# Editing a minibinder against a Triparma lectin

A loop valine stood out at the binding site of this Triparma lectin, a branched, nonpolar side chain beside strands rich in serine and glycine. The starting design, a 76-residue minibinder, met this surface mainly with its first two strands and its second helix. All structures and binding effects described here were computed, and only experiments could confirm them.

Target sequence: MAFDPALIELKWENHSENDEGDFDSYRTSIITYNSKEIWRHSTSSHSNIGGAWGSEHTAVLSADKKLVLLTVVAVSGDVSTGRVTTAQDTKTINIEKLTLAN

Starting binder: GFEVFFRPGPNYWHVRLVLDDDDPEKRALFRQAARELRERFGLEVEEDDGEAEFDVPFRQFADVLLLLAEYYRRLQ

Computed backbone of the complex, before any changes:
Amino acid sequence: MAFDPALIELKWENHSENDEGDFDSYRTSIITYNSKEIWRHSTSSHSNIGGAWGSEHTAVLSADKKLVLLTVVAVSGDVSTGRVTTAQDTKTINIEKLTLAN
Amino acid sequence: GFEVFFRPGPNYWHVRLVLDDDDPEKRALFRQAARELRERFGLEVEEDDGEAEFDVPFRQFADVLLLLAEYYRRLQ
């Protein structure tokens, strides 16, 4: 059966936990083809008083649904020390190739 | 003292600032921080008597944290 972009769906899920001011957040982006999962990406981040570290991502489908643009941002910082690091990476995942390989 | 609380959201970091100090000079600096967050970063800061809350988009987080670290030192 030929690739049908109309069967591609992108969804995401968030889950957060809080334990006495320590926050954990998890984000997962999922691509399905004909309701079957073919790709996922998860990131997690953490925070407490004065500090935050981890990564977060966004996933955006191209207009023709053949690609997803994945941007990941990683951060680590603490206001008490004034130290901050950050990094960002963007890459393109070929959805059509994923569906054909599965 | 001055404390900064972070809480991760779906695509932002929620920030709450608390200044538990009645020193007029420190209170003025706290208000200055809130103004700078609004003017420099365009953040919607909800401010109430020594407390401030706002959401920081992920792309601005590093620069906001550097600013908050500067005020953290000054407000001790």

Each candidate carried one edit and was compared with the parent sequence, meaning the best design up to that point.

## Candidate 1: Leu65→Lys

Leu65, on the binder's second helix, rested against target Gly77 and Val84. With lysine in its place, predicted binding was far weaker. The candidate could not be placed reliably on the target, so its contacts were unknown. A likely cause was the cost of burying a charge against a nonpolar patch.

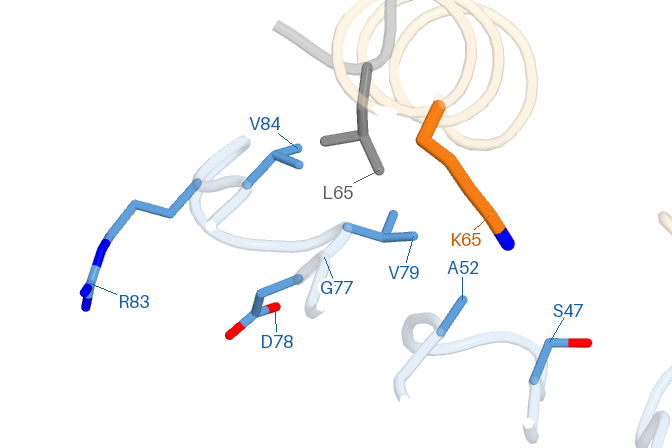
Leu65→Lys near target Gly77, Val79 and Val84, with the old side chain gray, the new one orange and target residues blue. The close-ups each come from a single predicted structure, whose polar contacts are dashed; only those that persist from model to model count as bonds in the text.

## Candidate 2: Val4→Leu

In the binder's first strand, Val4 touched target Val79 and formed a backbone hydrogen bond with target Gly50. Changing it to leucine weakened predicted binding and left the arrangement of the complex uncertain. Valine branches close to the backbone and suits strands, so the longer leucine may have fitted less well.

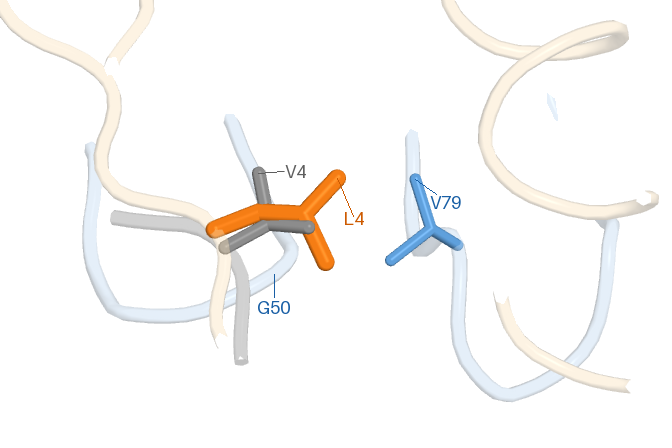
Val4→Leu beside target Gly50 and Val79.

## Candidate 3: Tyr72→Leu

Leucine replaced Tyr72, a second-helix residue that lay against the target loop at Val79 and Ser80. Predicted binding was weaker, and no dependable bound structure emerged. One possibility was that this position preferred a side chain with a polar end, which leucine lacks.

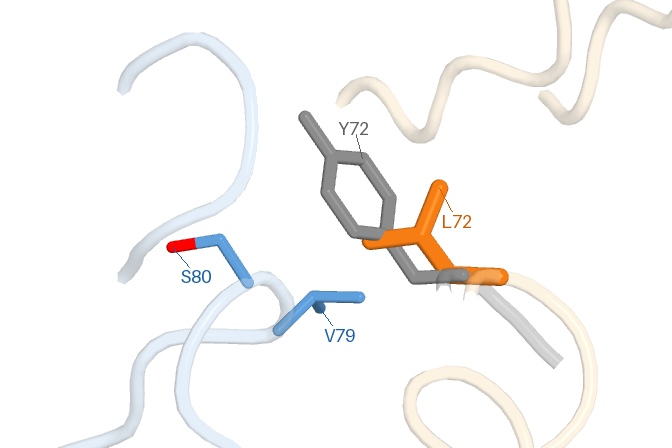
Tyr72→Leu with target Val79 and Ser80.

## Candidate 4: Ala62→Leu

Ala62, also on the second helix, only grazed target Val84 and Thr86. Enlarging it to leucine made predicted binding much weaker. Without a trustworthy model of the complex the reason stayed open, but there may have been room for little more than a methyl group. A lightly touching residue does not always mark a gap to fill.

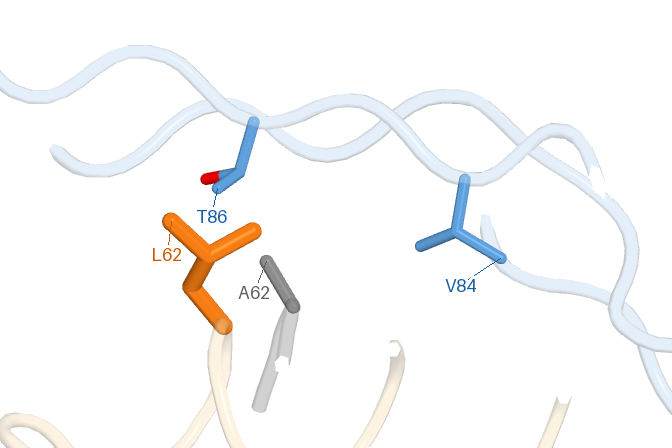
Ala62→Leu next to target Val84 and Thr86.

## Candidate 5: Phe58→Lys

Lysine was substituted for Phe58, whose ring reached from the second helix to target Ser55, Glu56, Val73 and Val75. The candidate was predicted to bind more weakly, and its position on the target was unresolved. Any attraction between lysine and Glu56 apparently failed to make up for the loss of a broad ring against the valines.

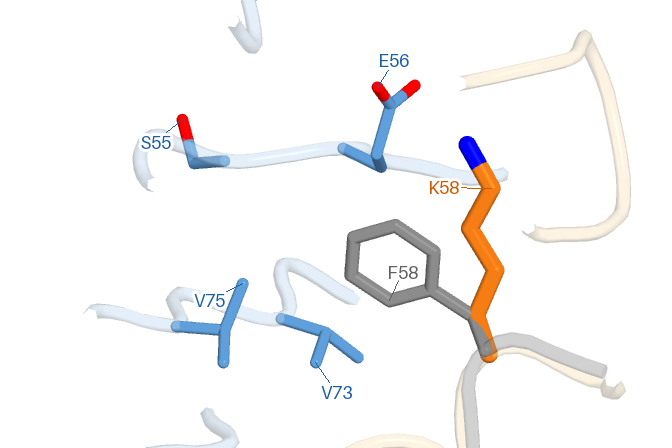
Phe58→Lys among target Ser55, Glu56, Val73 and Val75.

## Candidate 6: Glu3→Lys

This edit reversed the charge of Glu3, a first-strand residue that brushed target Ile49. Predicted binding was essentially unchanged, and the edit was not kept. Lys3 made no lasting contact with the target, although binder Trp13 gained one with target Val75. The charge at position 3 seemed to matter little.

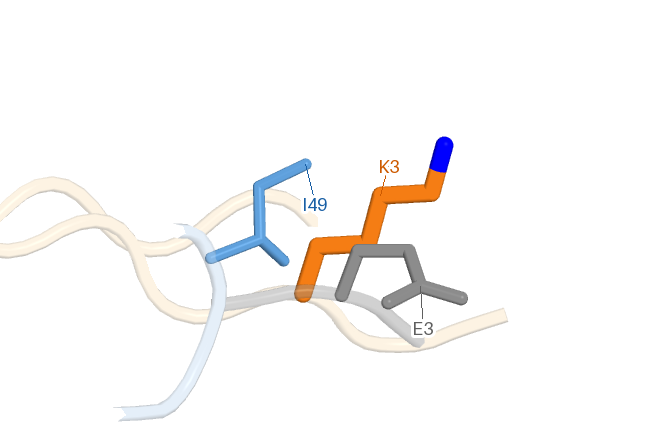
Glu3→Lys near target Ile49.

## Candidate 7: Glu3→His

The same glutamate, with its marginal contact to target Ile49, was next changed to histidine. Predicted binding stayed level with that of the parent sequence, which was retained. Histidine also found no steady partner, suggesting that position 3 lay outside the working interface.

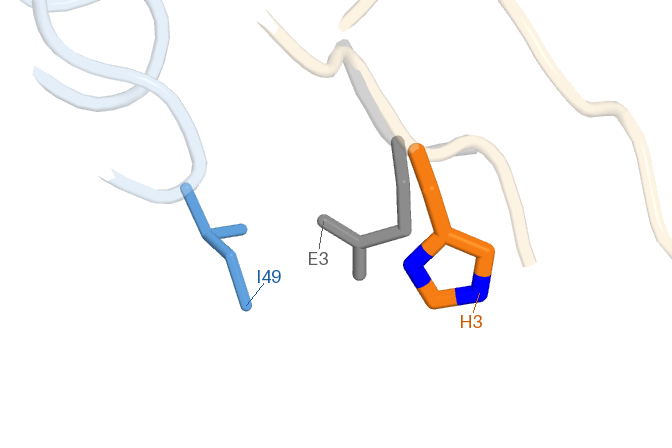
Glu3→His near target Ile49.

## Candidate 8: Trp13→Leu

Trp13, in the binder's second strand, covered target Ser45, His46, Ser47 and Ala52. Replacing it with leucine left predicted binding about the same, so the starting design remained the parent sequence. Leu13 reached only Ala52, while binder Leu65 gained a contact with target Asp78. Tryptophan's extra bulk apparently brought little net benefit.

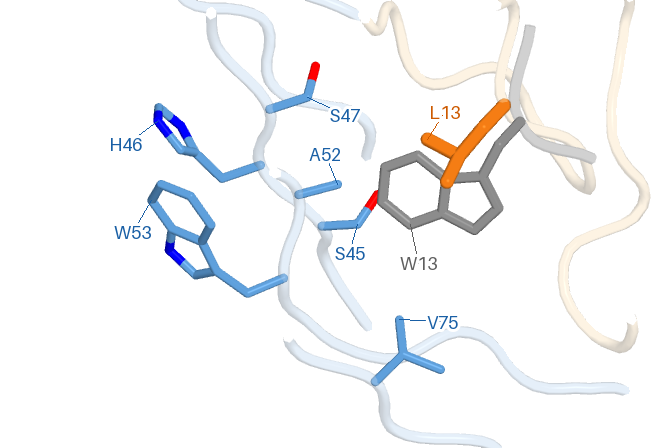
Trp13→Leu with target Ser45, His46, Ser47 and Ala52.

## Candidate 9: Phe6→Lys

Phe6, in the first strand, lay across target Gly50, Gly51, Ala52 and Val79, and its backbone hydrogen-bonded to target Ser47. Lysine here gave far weaker predicted binding, with no reliable placement of the binder. Glycines leave the target's backbone exposed as a flat surface, which probably suited a ring better than a flexible, charged chain.

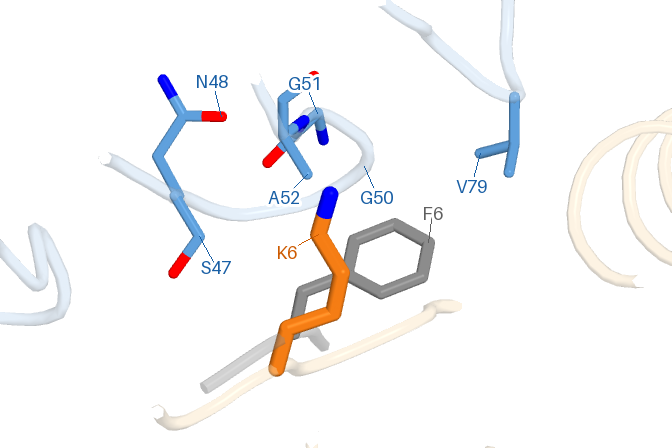
Phe6→Lys overlaid on the parent sequence's pose, with target Ser47, Gly50, Gly51, Ala52 and Val79.

## Candidate 10: Trp13→Phe

Phenylalanine replaced binder Trp13 over target Ser45, His46, Ser47 and Ala52. Predicted binding was far stronger, and this candidate became the parent sequence.

Phe13 kept Ser45 and Ala52 but exchanged the other partners for target Trp53 and Val75. Elsewhere, binder Pro8 met target His46, the backbone of binder Gly9 hydrogen-bonded to target Ser45, and binder Phe61 reached target Gly77. The smaller ring plausibly let the surfaces settle closer together while still spanning a space that leucine had not filled.

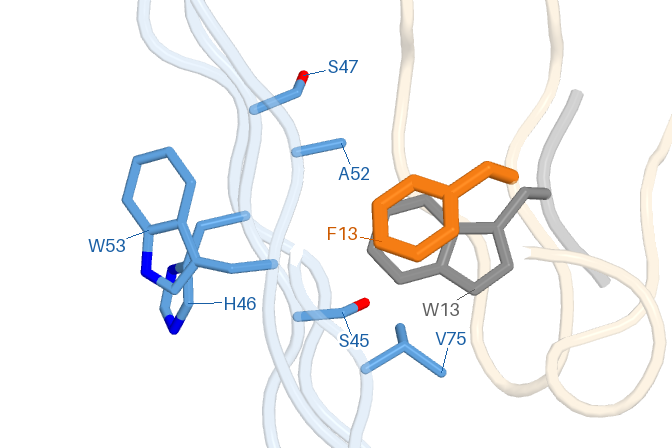
Trp13→Phe among target Ser45, His46, Ala52, Trp53 and Val75.

## Candidate 11: Leu65→Val

In the new parent sequence, Leu65 of the second helix contacted target Gly77, Asp78, Val79 and Val84. Shortening it to valine strengthened predicted binding, and the edit was carried forward alongside Phe13.

Val65 gave up Asp78 and kept the rest, while binder Phe61 gained target Ser76 and binder Leu68 gained target Val79. Valine is usually less favorable in a helix than leucine, so fit was the likelier explanation. A compact side chain, uncharged unlike the earlier lysine, may have let its neighbors approach the target.

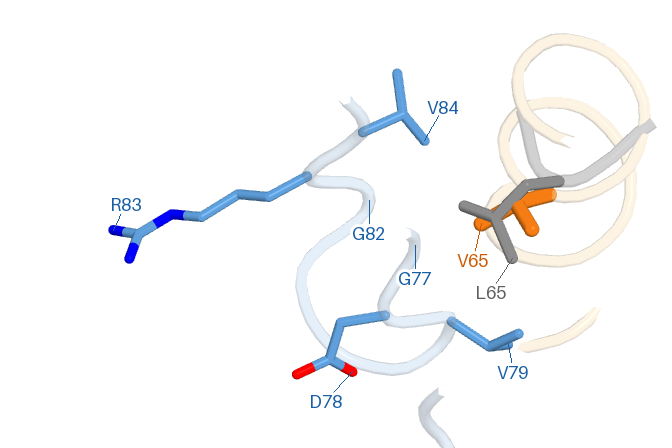
Leu65→Val against target Gly77, Asp78, Val79 and Val84.

## Candidate 12: Phe13→Tyr

Tyrosine added a hydroxyl to binder Phe13, which sat against target Ser45, Ala52, Trp53 and Val75. The result was weaker predicted binding. Tyr13 hydrogen-bonded to the backbone of target His46 and Trp53, but its only close packing was with Ala52. The new bonds probably did not repay the cost of stripping water from the hydroxyl and disturbing the ring's fit.

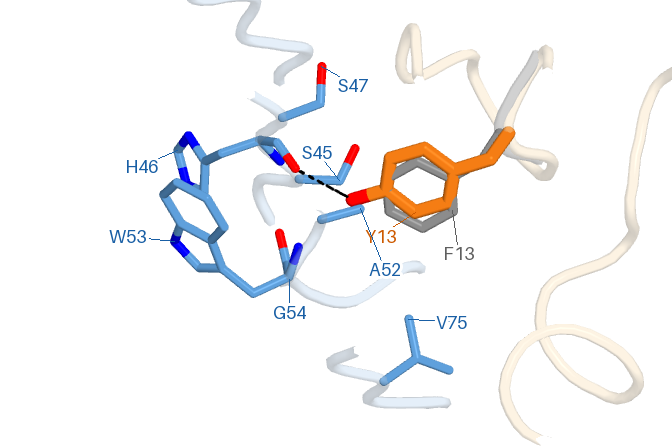
Phe13→Tyr with target His46, Ala52, Trp53 and Val75.

## Candidate 13: Arg7→Glu

Arg7, in the first strand, leaned on target Phe23. Reversing its charge with glutamate made no appreciable difference to predicted binding, and arginine was retained. Glu7 touched the same ring, which suggested that the contact relied on atoms the two residues share rather than on charge.

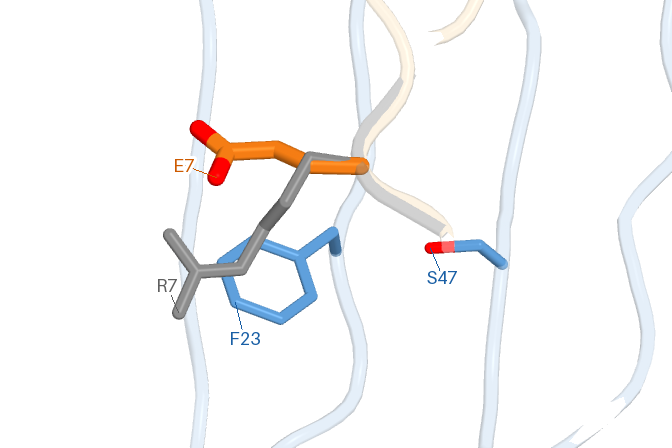
Arg7→Glu beside target Phe23 and Ser47.

## Candidate 14: Phe13→Asn

Small, polar asparagine took the place of binder Phe13 among target Ser45, Ala52, Trp53 and Val75. Predicted binding became much weaker.

Asn13 scarcely reached Ala52. Binder Pro8 lost target Phe23 and Asp24, and binder Gly9 lost its hydrogen bond to Ser45, although binder Val4 and Phe5 regained their starting contacts with target Gly50 and Ile49, respectively. The ring seemed to have both filled a space and helped position the neighboring strand and loop.

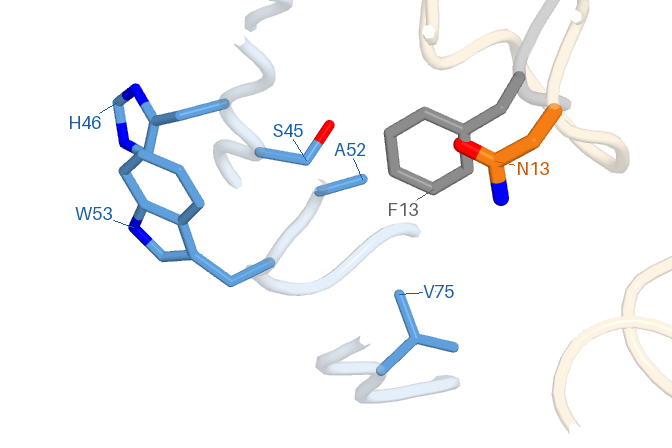
Phe13→Asn among target Ser45, Ala52, Trp53 and Val75.

## Candidate 15: Tyr72→Glu

Binder Tyr72, still against target Val79 and Ser80, was changed to glutamate. Predicted binding held about steady, and the parent sequence kept its tyrosine. Glu72 retained only the Val79 contact, so the ring appeared dispensable. This agreed with a preference for a polar end, though leucine had been tried in a different parent sequence.

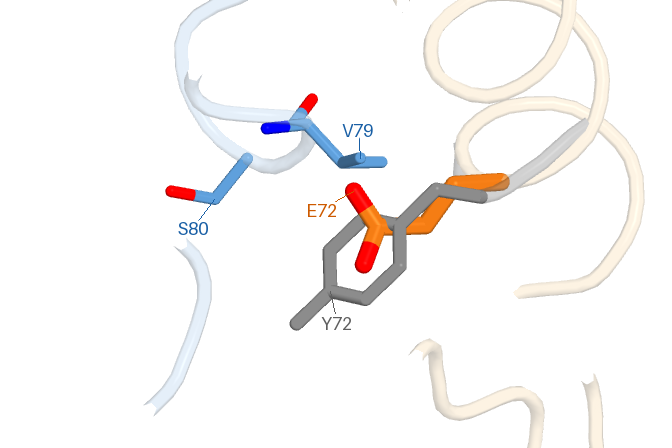
Tyr72→Glu with target Val79 and Ser80.

## Candidate 16: Leu68→Phe

Phenylalanine replaced Leu68, which touched target Val79 from the second helix. This candidate was predicted to bind far more weakly. Phe68 still met Val79, but binder Ala69 no longer did, and the backbone bond between binder Val4 and target Gly50 returned. The larger ring may have wedged the helix away from the target loop.

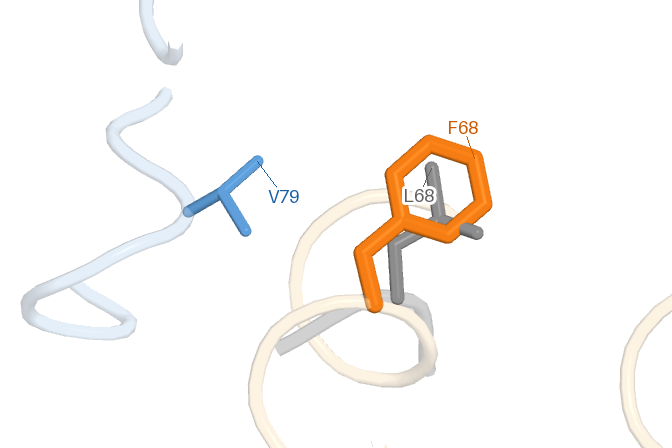
Leu68→Phe beside target Val79.

## Candidate 17: Phe6→Lys

Lysine was tried again at binder position 6, now with Phe13 and Val65 present. Here Phe6 covered target Gly51, Ala52 and Val79 and kept its backbone bond to target Ser47. Predicted binding was again far weaker, and the complex had no well-defined arrangement. The improved fit elsewhere evidently could not compensate for this edit.

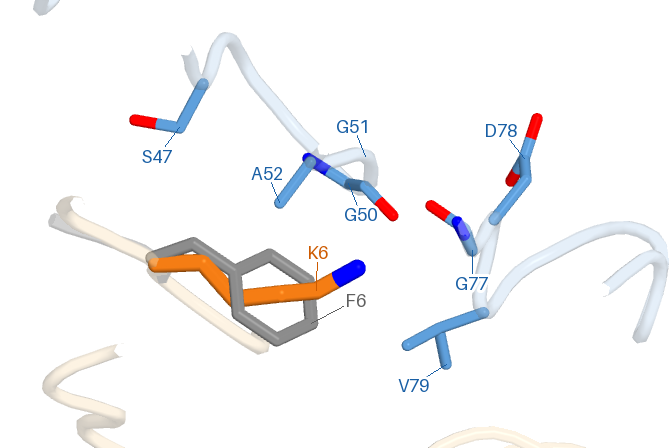
Phe6→Lys overlaid on the parent sequence's pose, with target Ser47, Gly51, Ala52 and Val79.

## Candidate 18: Phe61→Arg

Phe61 extended from the second helix onto target Ala52, Val75, Ser76 and Gly77. Arginine in its place greatly weakened predicted binding. No credible bound structure was available to inspect, but this uncharged patch probably offered too little to stabilize a buried positive charge.

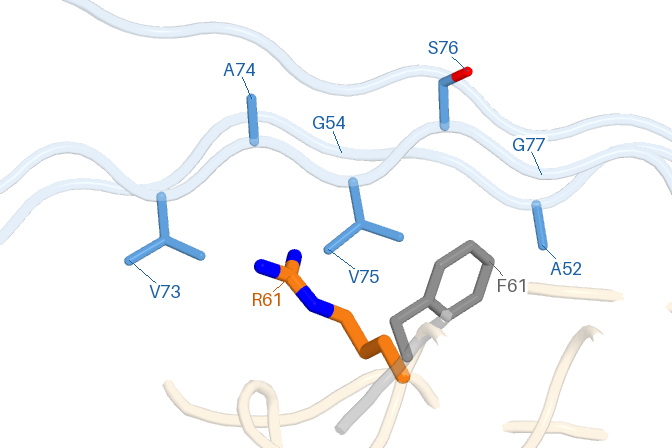
Phe61→Arg among target Ala52, Val75, Ser76 and Gly77.

## Candidate 19: Phe58→Asn

Binder Phe58, now contacting target Ser45, Ser55, Glu56 and Val75, was changed to asparagine. Much weaker predicted binding followed.

Asn58 hydrogen-bonded to Glu56 and still touched Val75, but it reached neither serine. The backbone bond of binder Gly9 moved from target Ser45 to Ser25, binder Leu68 lost target Val79, and binder Val4 regained its bond with target Gly50. As with lysine, a polar side chain seemed unable to replace the ring's broad packing.

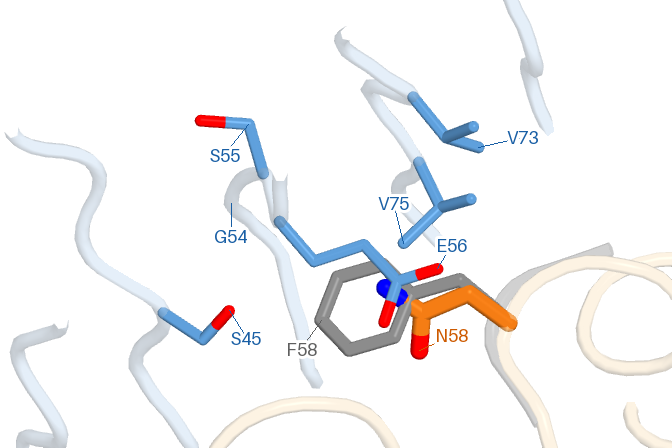
Phe58→Asn with target Ser45, Ser55, Glu56 and Val75.

## The final design

The best design was candidate 11, which carried Trp13→Phe and Leu65→Val. Its predicted binding was far stronger than that of the starting design, and its interface was modelled with confidence.

Final binder: GFEVFFRPGPNYFHVRLVLDDDDPEKRALFRQAARELRERFGLEVEEDDGEAEFDVPFRQFADVVLLLAEYYRRLQ

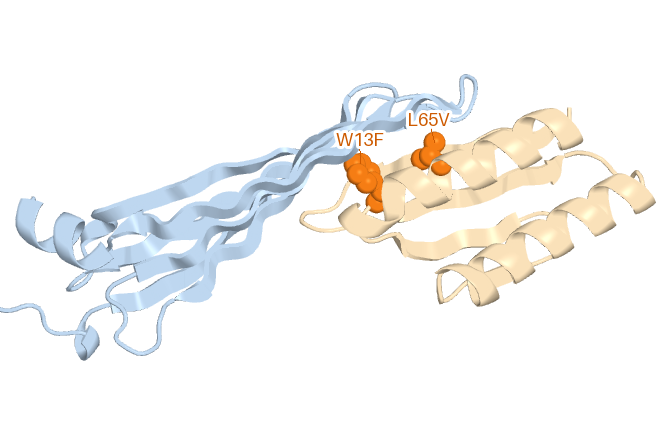
The whole final complex, with the target pale blue, the binder pale orange and the side chains from Trp13→Phe and Leu65→Val as orange spheres.

## What this target wanted from a binder

The predictions favored phenylalanines at binder positions 6, 13, 58 and 61, lying against the target's small residues and valines around Ala52 and Val75. The evidence was fullest at position 13, where phenylalanine did better than larger, aliphatic and polar alternatives. At the other three, only charged or polar replacements were tried, and all weakened predicted binding.

Near target Val79 and Val84, the predictions favored nonpolar side chains of modest size: valine at binder positions 4 and 65, alanine at 62 and leucine at 68. Binder positions 3 and 7 tolerated charge reversal, and position 72 accepted glutamate, though leucine did worse there.

The edits to avoid, by these predictions, were those that put a charge into the nonpolar center or added bulk where the surfaces already met. Trading ring packing for a hydrogen bond was also disfavored, since both Tyr13 and Asn58 formed new bonds to the target and both weakened predicted binding.